Engineer: The target is a rhodanese domain-containing protein from Pseudomonadota: MSCFHRLHVELMGKSNPQVCGVSRLTAEPISIGARQAWSLMQAETSAKLIDTRSTVEYVMIGHPQGAVHIPWQDDPDWACNPRFTEDIQSLIADDEDKTDGGHSPPILLICRCGERSLEAGKRLMADGLENVYNVESGFEGPLDDKRQRSSVSGWRFDGLPWQQF

The starting nanobody, numbered sequentially along its chain, is: QVQLQESGGGLVQAGGSLRLSCAASGTTVSTNAMGWYRQAPGKEREFVATILRGGSTYYADSVKGRFTISRDNAKNTVYLQMNSLKPEDTAVYYCAVLVEGPRREMYWGQGTQVTVSS

A model of the two together, with the target as the first chain:
Amino acid sequence: MSCFHRLHVELMGKSNPQVCGVSRLTAEPISIGARQAWSLMQAETSAKLIDTRSTVEYVMIGHPQGAVHIPWQDDPDWACNPRFTEDIQSLIADDEDKTDGGHSPPILLICRCGERSLEAGKRLMADGLENVYNVESGFEGPLDDKRQRSSVSGWRFDGLPWQQF
Amino acid sequence: QVQLQESGGGLVQAGGSLRLSCAASGTTVSTNAMGWYRQAPGKEREFVATILRGGSTYYADSVKGRFTISRDNAKNTVYLQMNSLKPEDTAVYYCAVLVEGPRREMYWGQGTQVTVSS
């Protein structure tokens, strides 16, 4: 399923296209490649890789190894997750015993091809979170000219560890 | 403790039907994503079907039109109706639940063998 198809479905479902209340004028998360994201996770045990994709994508397509699933948009209404920031803050708080400095851990957001996770990252920054990254090209990456994914860029294209569950 | 108990597997001829059942305890099938996966000998476990808490269903391409996932909330049970079975459907079938929470956890049943003879 392409990023274009996903966006079209959301518009047809009368979801807000601008859309989850995050404008293009909001500060953006730091852009990071999939290999760089993996390296950061190995170097920083406090780093959190967040899979922002829908539940069906997480269970059916598979997901990055070590990712925590907190969807940005999901079945049945595909509305933006109103608890997104709260759920991430809870994840960080649950792990605070492992974080010595009280320092904001790196928060790495990943979706299919980078569009949903960019929007989600803008929401986090608007809510005051810091150290937020968006994984470029996402898990599956963009469609190529043959309408296939994982042939140009992304977590799977880079050969990084991933699992069905 | 979350526990999933599969039943309904067995030997069936090609073209036949089976219905698998997965009784859950320690969790509620209506509030979580439930699914079926299968693993054939020498192959990796693969996705078969899921029913999400809102009732939406999704299927692997290889089973679309032949398999139907459903649930009975009163019995806390998920089903997989398998019709028009093929020898390629021979596998151990596993029920799974993805339990809601900040860190979602997947729990598995022990599996039930389905063997489709040609």

Analyst: Every structure and binding outcome here is computed, and none is measured.

Engineer: If we make G54D/P102G, do we lose predicted affinity?

Analyst: Yes, predicted affinity falls sharply. The binder's G54, in CDR2, has no steady contact, and its P102, in CDR3, only grazes target V68, H69 and I70. The variant has no reliable pose, so neither change can be singled out. The starting design remains our template.

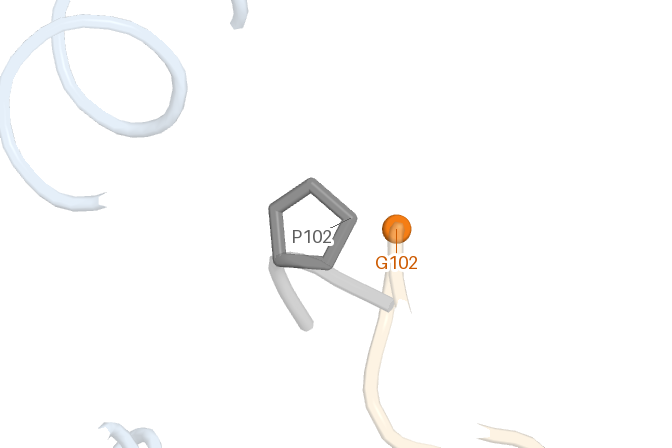
P102G is laid onto the earlier pose, with the old side chain gray, the new one orange and no target residue, otherwise blue, close enough to draw. Here and below, any dashes link polar atoms that lie close in one sampled model; the text goes by what most predictions agree on, which may be fewer bonds.

Engineer: What would you expect A33R/Y58E to do to binding?

Analyst: Probably weaken it greatly, with no convincing placement left. The binder's A33, in CDR1, brushes target T55, and its Y58, in CDR2, rests on target V56. Both become charged, which may suit these uncharged neighbors poorly.

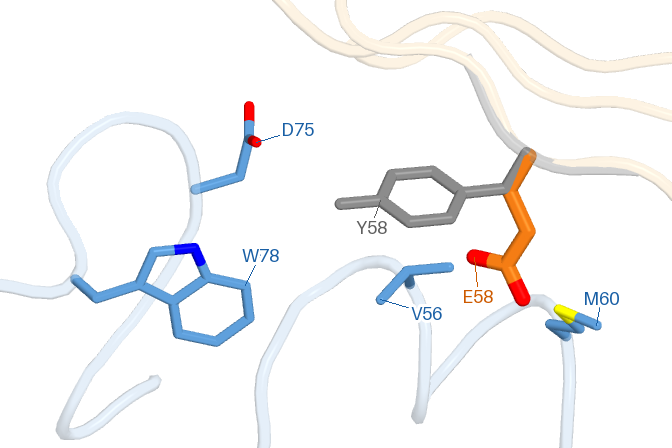
Y58E is laid onto the earlier pose beside target V56, M60, D75 and W78.

Engineer: Is the P102D variant predicted to bind weaker than the template, or stronger?

Analyst: Much weaker, most likely. This change alone leaves the pose uncertain. The proline lies by target V68 and I70, with acidic D87 and D94 in the area, so a negative charge is plausibly unwelcome.

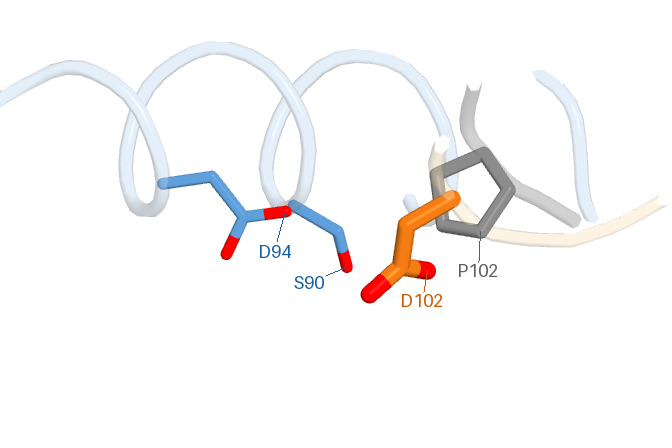
P102D is laid onto the earlier pose near target S90 and D94.

Engineer: Does T50L/M106I cost us computed affinity?

Analyst: No, we are predicted to gain it. In CDR2, the binder's T50 touches target V59, while leucine reaches both V59 and M60, a sensible match for a nonpolar helix surface. In CDR3, I106 lies against target F165 as methionine did.

Elsewhere, the binder's G54 backbone gains a hydrogen bond to target D75 and its Y58 meets M60. Its Y37 loses a hydrogen bond to the target's V59 backbone, and its W108 leaves F165. The credit can't be divided, and both changes enter the template.

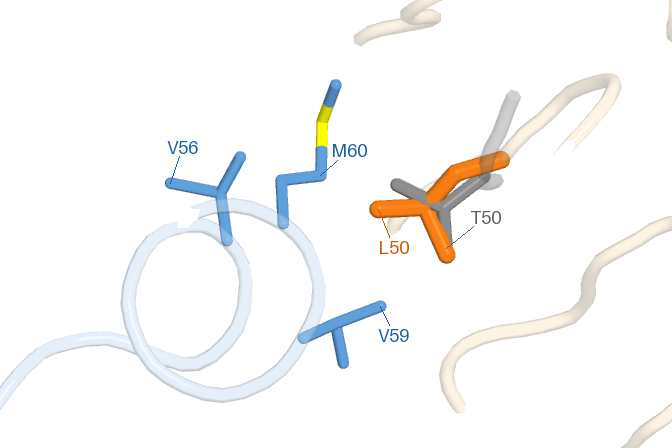
T50L is shown with target V56, V59 and M60.

Engineer: What is V99I/P102F expected to do to binding strength?

Analyst: Probably strengthen it. Binder position 99, in CDR3, has no steady contact either way. P102 touches target D87 in this template, whereas phenylalanine spreads over V68, I70, D87 and L91, and its backbone hydrogen-bonds to that of H69.

Covering this largely hydrophobic patch with a ring is the likelier source of the gain, though the changes come together. The binder gives up the G54 bond to target D75 and the L98 contact with target Y58. Both changes carry forward.

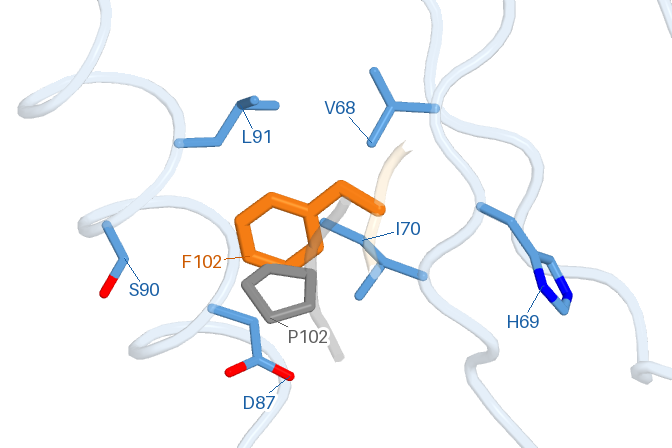
P102F is shown with target V68, H69, I70, D87, S90 and L91.

Engineer: Would S56V/I106L be expected to bind weaker or stronger?

Analyst: Weaker, most likely, so the template stands. The binder's S56, in CDR2, hydrogen-bonds to target D75, while valine can only lean on D75 and P76. L106 keeps the contact with target F165. The binder's Y58 picks up a bond to D75, but its L50 loses target V56. Removing a hydroxyl beside a carboxylate may be the cost, although leucine could contribute.

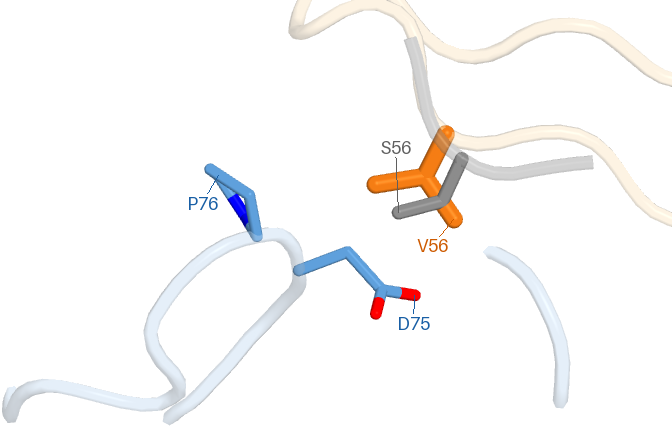
S56V is shown with target D75 and P76.

Engineer: If we make G54S, does modelled affinity drop?

Analyst: No, it rises in the prediction. The binder's glycine only skims target D75 and P76. Serine hydrogen-bonds to D75 and sits against P76, so that aspartate now has partners in both binder S54 and S56. A small hydrogen-bond donor appears to suit this loop, and G54S joins the template.

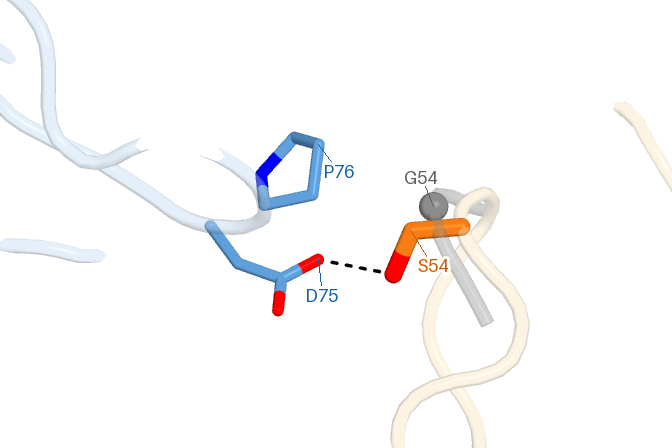
G54S is shown with target D75 and P76.

Engineer: What do you expect from F102P/R104E?

Analyst: Far weaker predicted binding, and no dependable pose. The binder's F102 covers the patch around target V68 and I70. Its R104, also in CDR3, hydrogen-bonds to target T55 and H69 and lies against target Y58. Proline lacks the aromatic ring and backbone NH, while glutamate reverses the charge. Earlier designs dock with P102, which casts suspicion on R104E without isolating it.

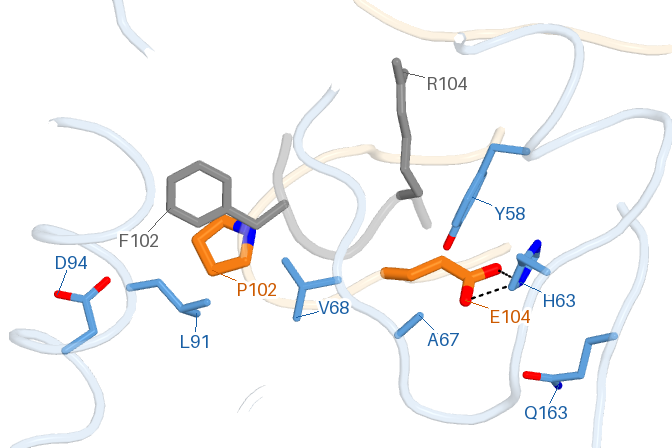
F102P/R104E is shown with target Y58, H63, A67, V68, L91, D94 and Q163.

Engineer: Is the L98F variant predicted to be a weaker binder than the template, or a stronger one?

Analyst: Much weaker, most likely. The binder's L98, in CDR3, touches target F165, and phenylalanine adds V59. Binder L50 also gains target M60. However, binder F102 loses its backbone bond to target H69, and W108 loses F165. I infer that the larger ring disturbs how CDR3 sits, outweighing the added contacts.

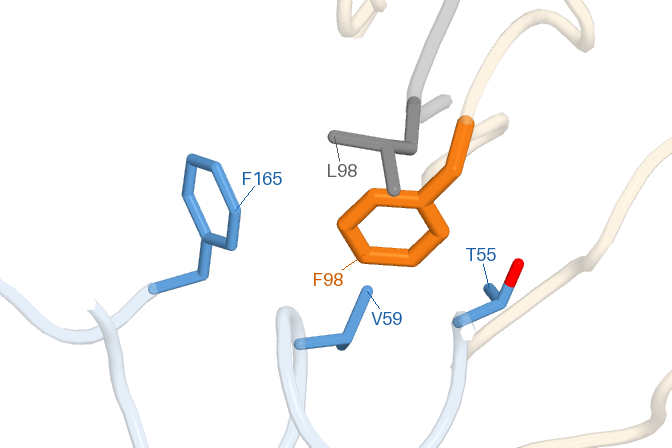
L98F is shown with target T55, V59 and F165.

Engineer: Do we lose computed affinity with S54D/I106M?

Analyst: Yes, heavily by prediction, with no settled pose. Aspartate replaces the binder serine that bonds to target D75, putting like charges together. Methionine at binder position 106 contacts target F165 in the starting design, so repulsion is the likelier explanation. It would also fit the earlier variant containing G54D.

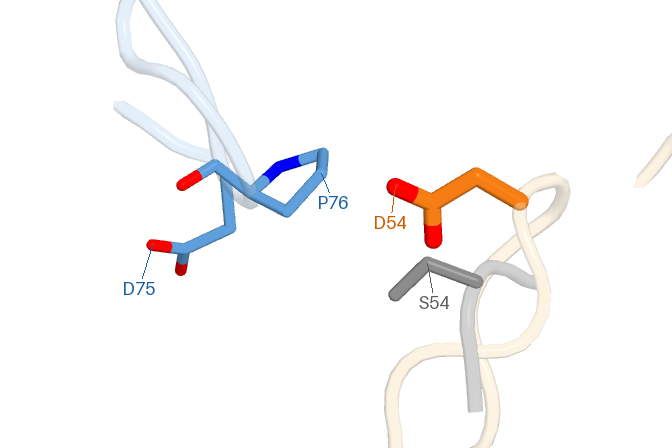
S54D is shown with target D75 and P76.

Engineer: How would you expect L52Y/S56K to affect binding?

Analyst: It would probably weaken it severely, and the variant finds no credible pose. The binder's L52, in CDR2, fits against target T55 and D75, and its S56 bonds to D75. Lysine might seem a natural partner for aspartate, but both replacements are larger and may crowd this spot. Either could be responsible.

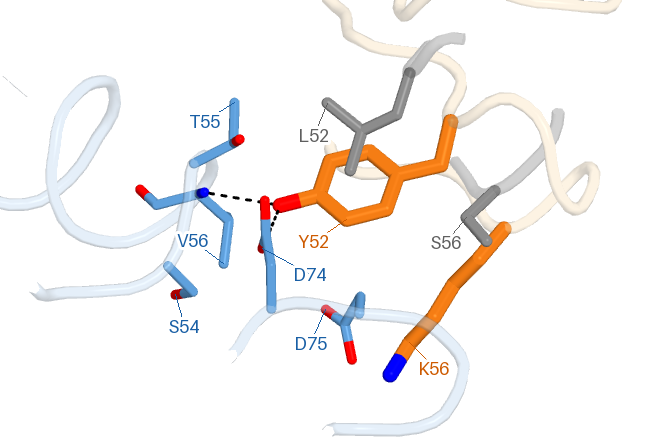
L52Y/S56K is shown with target S54, T55, V56, D74 and D75.

Engineer: Is L50Q predicted to bind weaker or stronger?

Analyst: Far weaker, most likely. The binder's leucine rests on target V56 and V59, and with glutamine the pose becomes unreliable. The smaller threonine is tolerated in the starting design, so the trouble may be a long side chain pushing a polar amide against those valines.

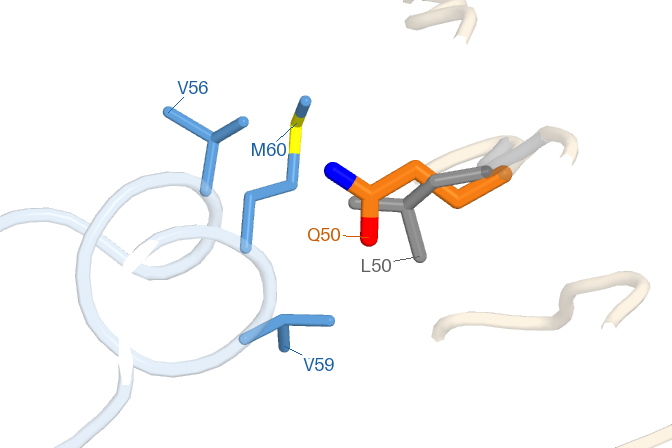
L50Q is laid onto the earlier pose beside target V56, V59 and M60.

Engineer: If we make L50M, does modelled affinity fall?

Analyst: No, predicted affinity is kept at about the same level. Methionine holds target V56 and V59 and adds M60, while binder F47 gains V59. A flexible nonpolar chain seems to serve as well as leucine, but the extra contacts bring no clear advantage. The template keeps L50.

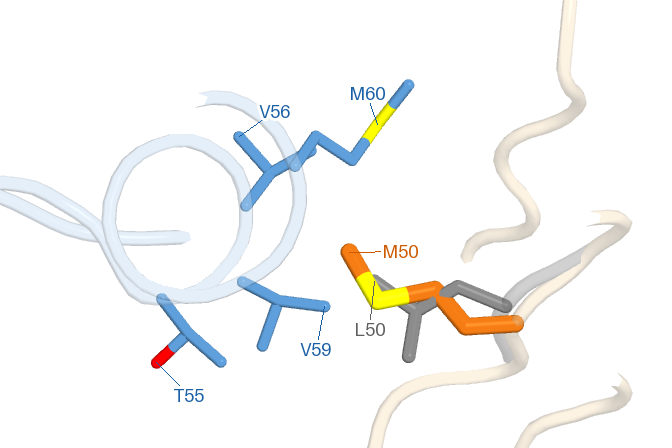
L50M is shown with target T55, V56, V59 and M60.

Engineer: What would R104Y/I106Y do to predicted binding strength?

Analyst: Probably reduce it a great deal. Binder Y104 keeps arginine's hydrogen bond to target T55, but loses the bond to H69 and the contact with target Y58. Binder Y106 touches that tyrosine as well as F165. Despite gains elsewhere, binder L98 loses target F165 and F102 loses V68. Two bulky rings may shift CDR3, though their effects can't be separated.

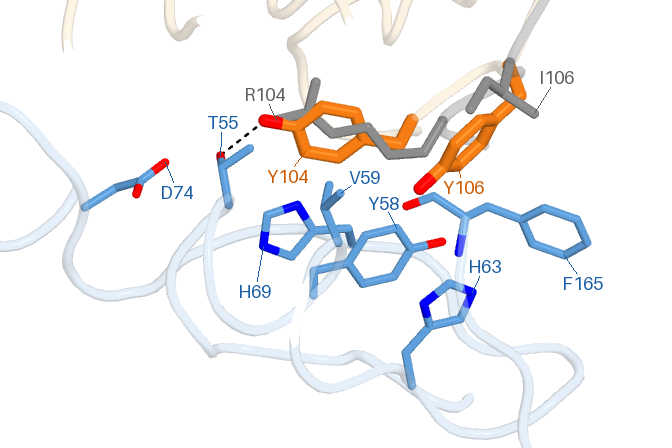
R104Y/I106Y is shown with target T55, Y58, V59, H63, H69, D74 and F165.

Engineer: Would F102G/I106M be expected to bind weaker than the template, or stronger?

Analyst: Weaker, most likely. Binder G102 only grazes target V68 and H69, giving up the ring's broad contact and the backbone bond. M106 still meets target F165, so the uncovered patch is the more evident loss. Because this glycine still allows a pose, D54 looks more suspect in G54D/P102G, although the templates differ.

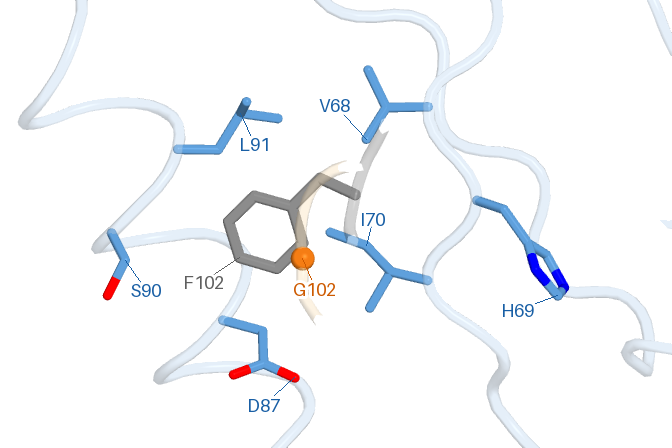
F102G is shown with target V68, H69, I70, D87, S90 and L91.

Engineer: Does Y59M lose us computed affinity?

Analyst: No, it is predicted to stay about level. The binder's Y59, in CDR2, only brushes target M60, and methionine makes no steady contact. The position seems peripheral, and the template keeps tyrosine.

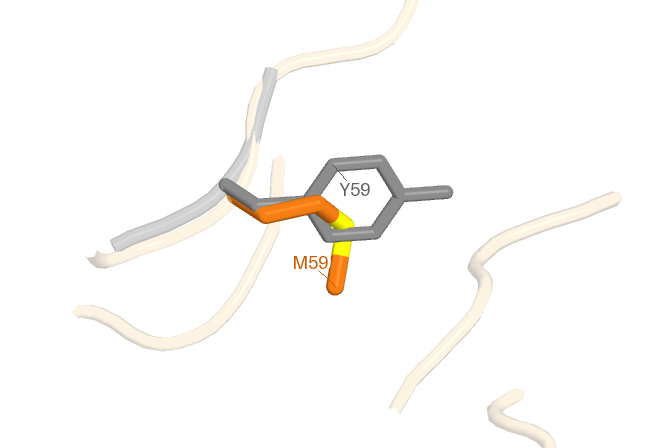
Y59M is shown with no target residue close enough to draw.

Engineer: What do you expect Y58N/F102S to do to binding?

Analyst: Probably weaken it greatly. Binder N58 retains tyrosine's contact with target V56 and adds M60. Binder S102 keeps only target D87, losing V68, I70, S90, L91 and the H69 backbone bond, while W108 comes off F165. Losing the ring at 102 plausibly matters again, but asparagine may share the blame.

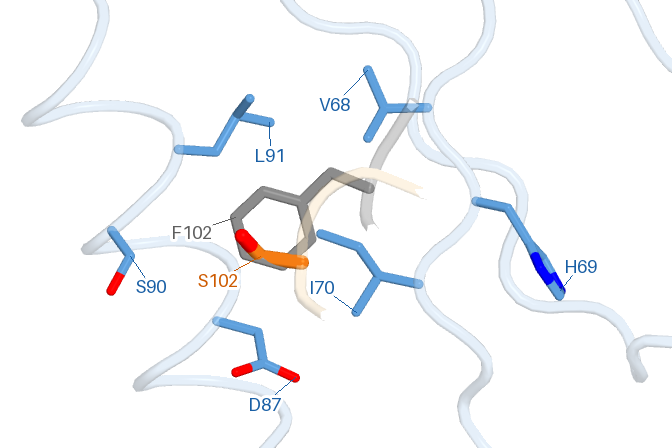
F102S is shown with target V68, H69, I70, D87, S90 and L91.

Engineer: Which design is best overall?

Analyst: The one carrying T50L/G54S/V99I/P102F/M106I, which has a confidently modelled interface and is predicted to bind far better than the start.

Its sequence is: QVQLQESGGGLVQAGGSLRLSCAASGTTVSTNAMGWYRQAPGKEREFVALILRSGSTYYADSVKGRFTISRDNAKNTVYLQMNSLKPEDTAVYYCAVLIEGFRREIYWGQGTQVTVSS

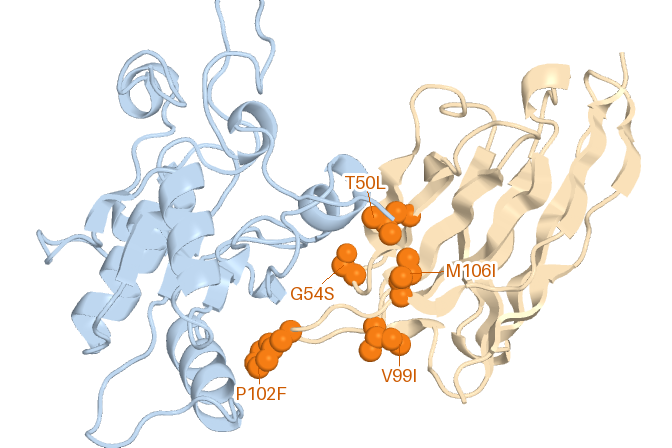
The final complex shows the target in pale blue, the binder in pale orange and the side chains that differ from the start as orange spheres.

Engineer: What does this target want from a binder?

Analyst: In CDR3, the predictions favor phenylalanine at 102, covering target V68, I70 and L91 with a backbone bond to H69, and arginine at 104, bonding to target T55 and H69. Around target F165, they favor the binder's aliphatic L98 and I106 alongside framework Y37 and W108.

In CDR2, they favor leucine or methionine at 50 against target V56 and V59, flanked by binder Y58 and framework F47. Target D75 is best served by small hydroxyls at binder 54 and 56, with L52 alongside.

They disfavor aspartate at 102, glutamine at 50 and phenylalanine at 98. On the less direct evidence of paired changes, they also argue against a tiny side chain at 102, acids at 54 and 104, extra bulk at 52 and 56, and tyrosines at 104 and 106.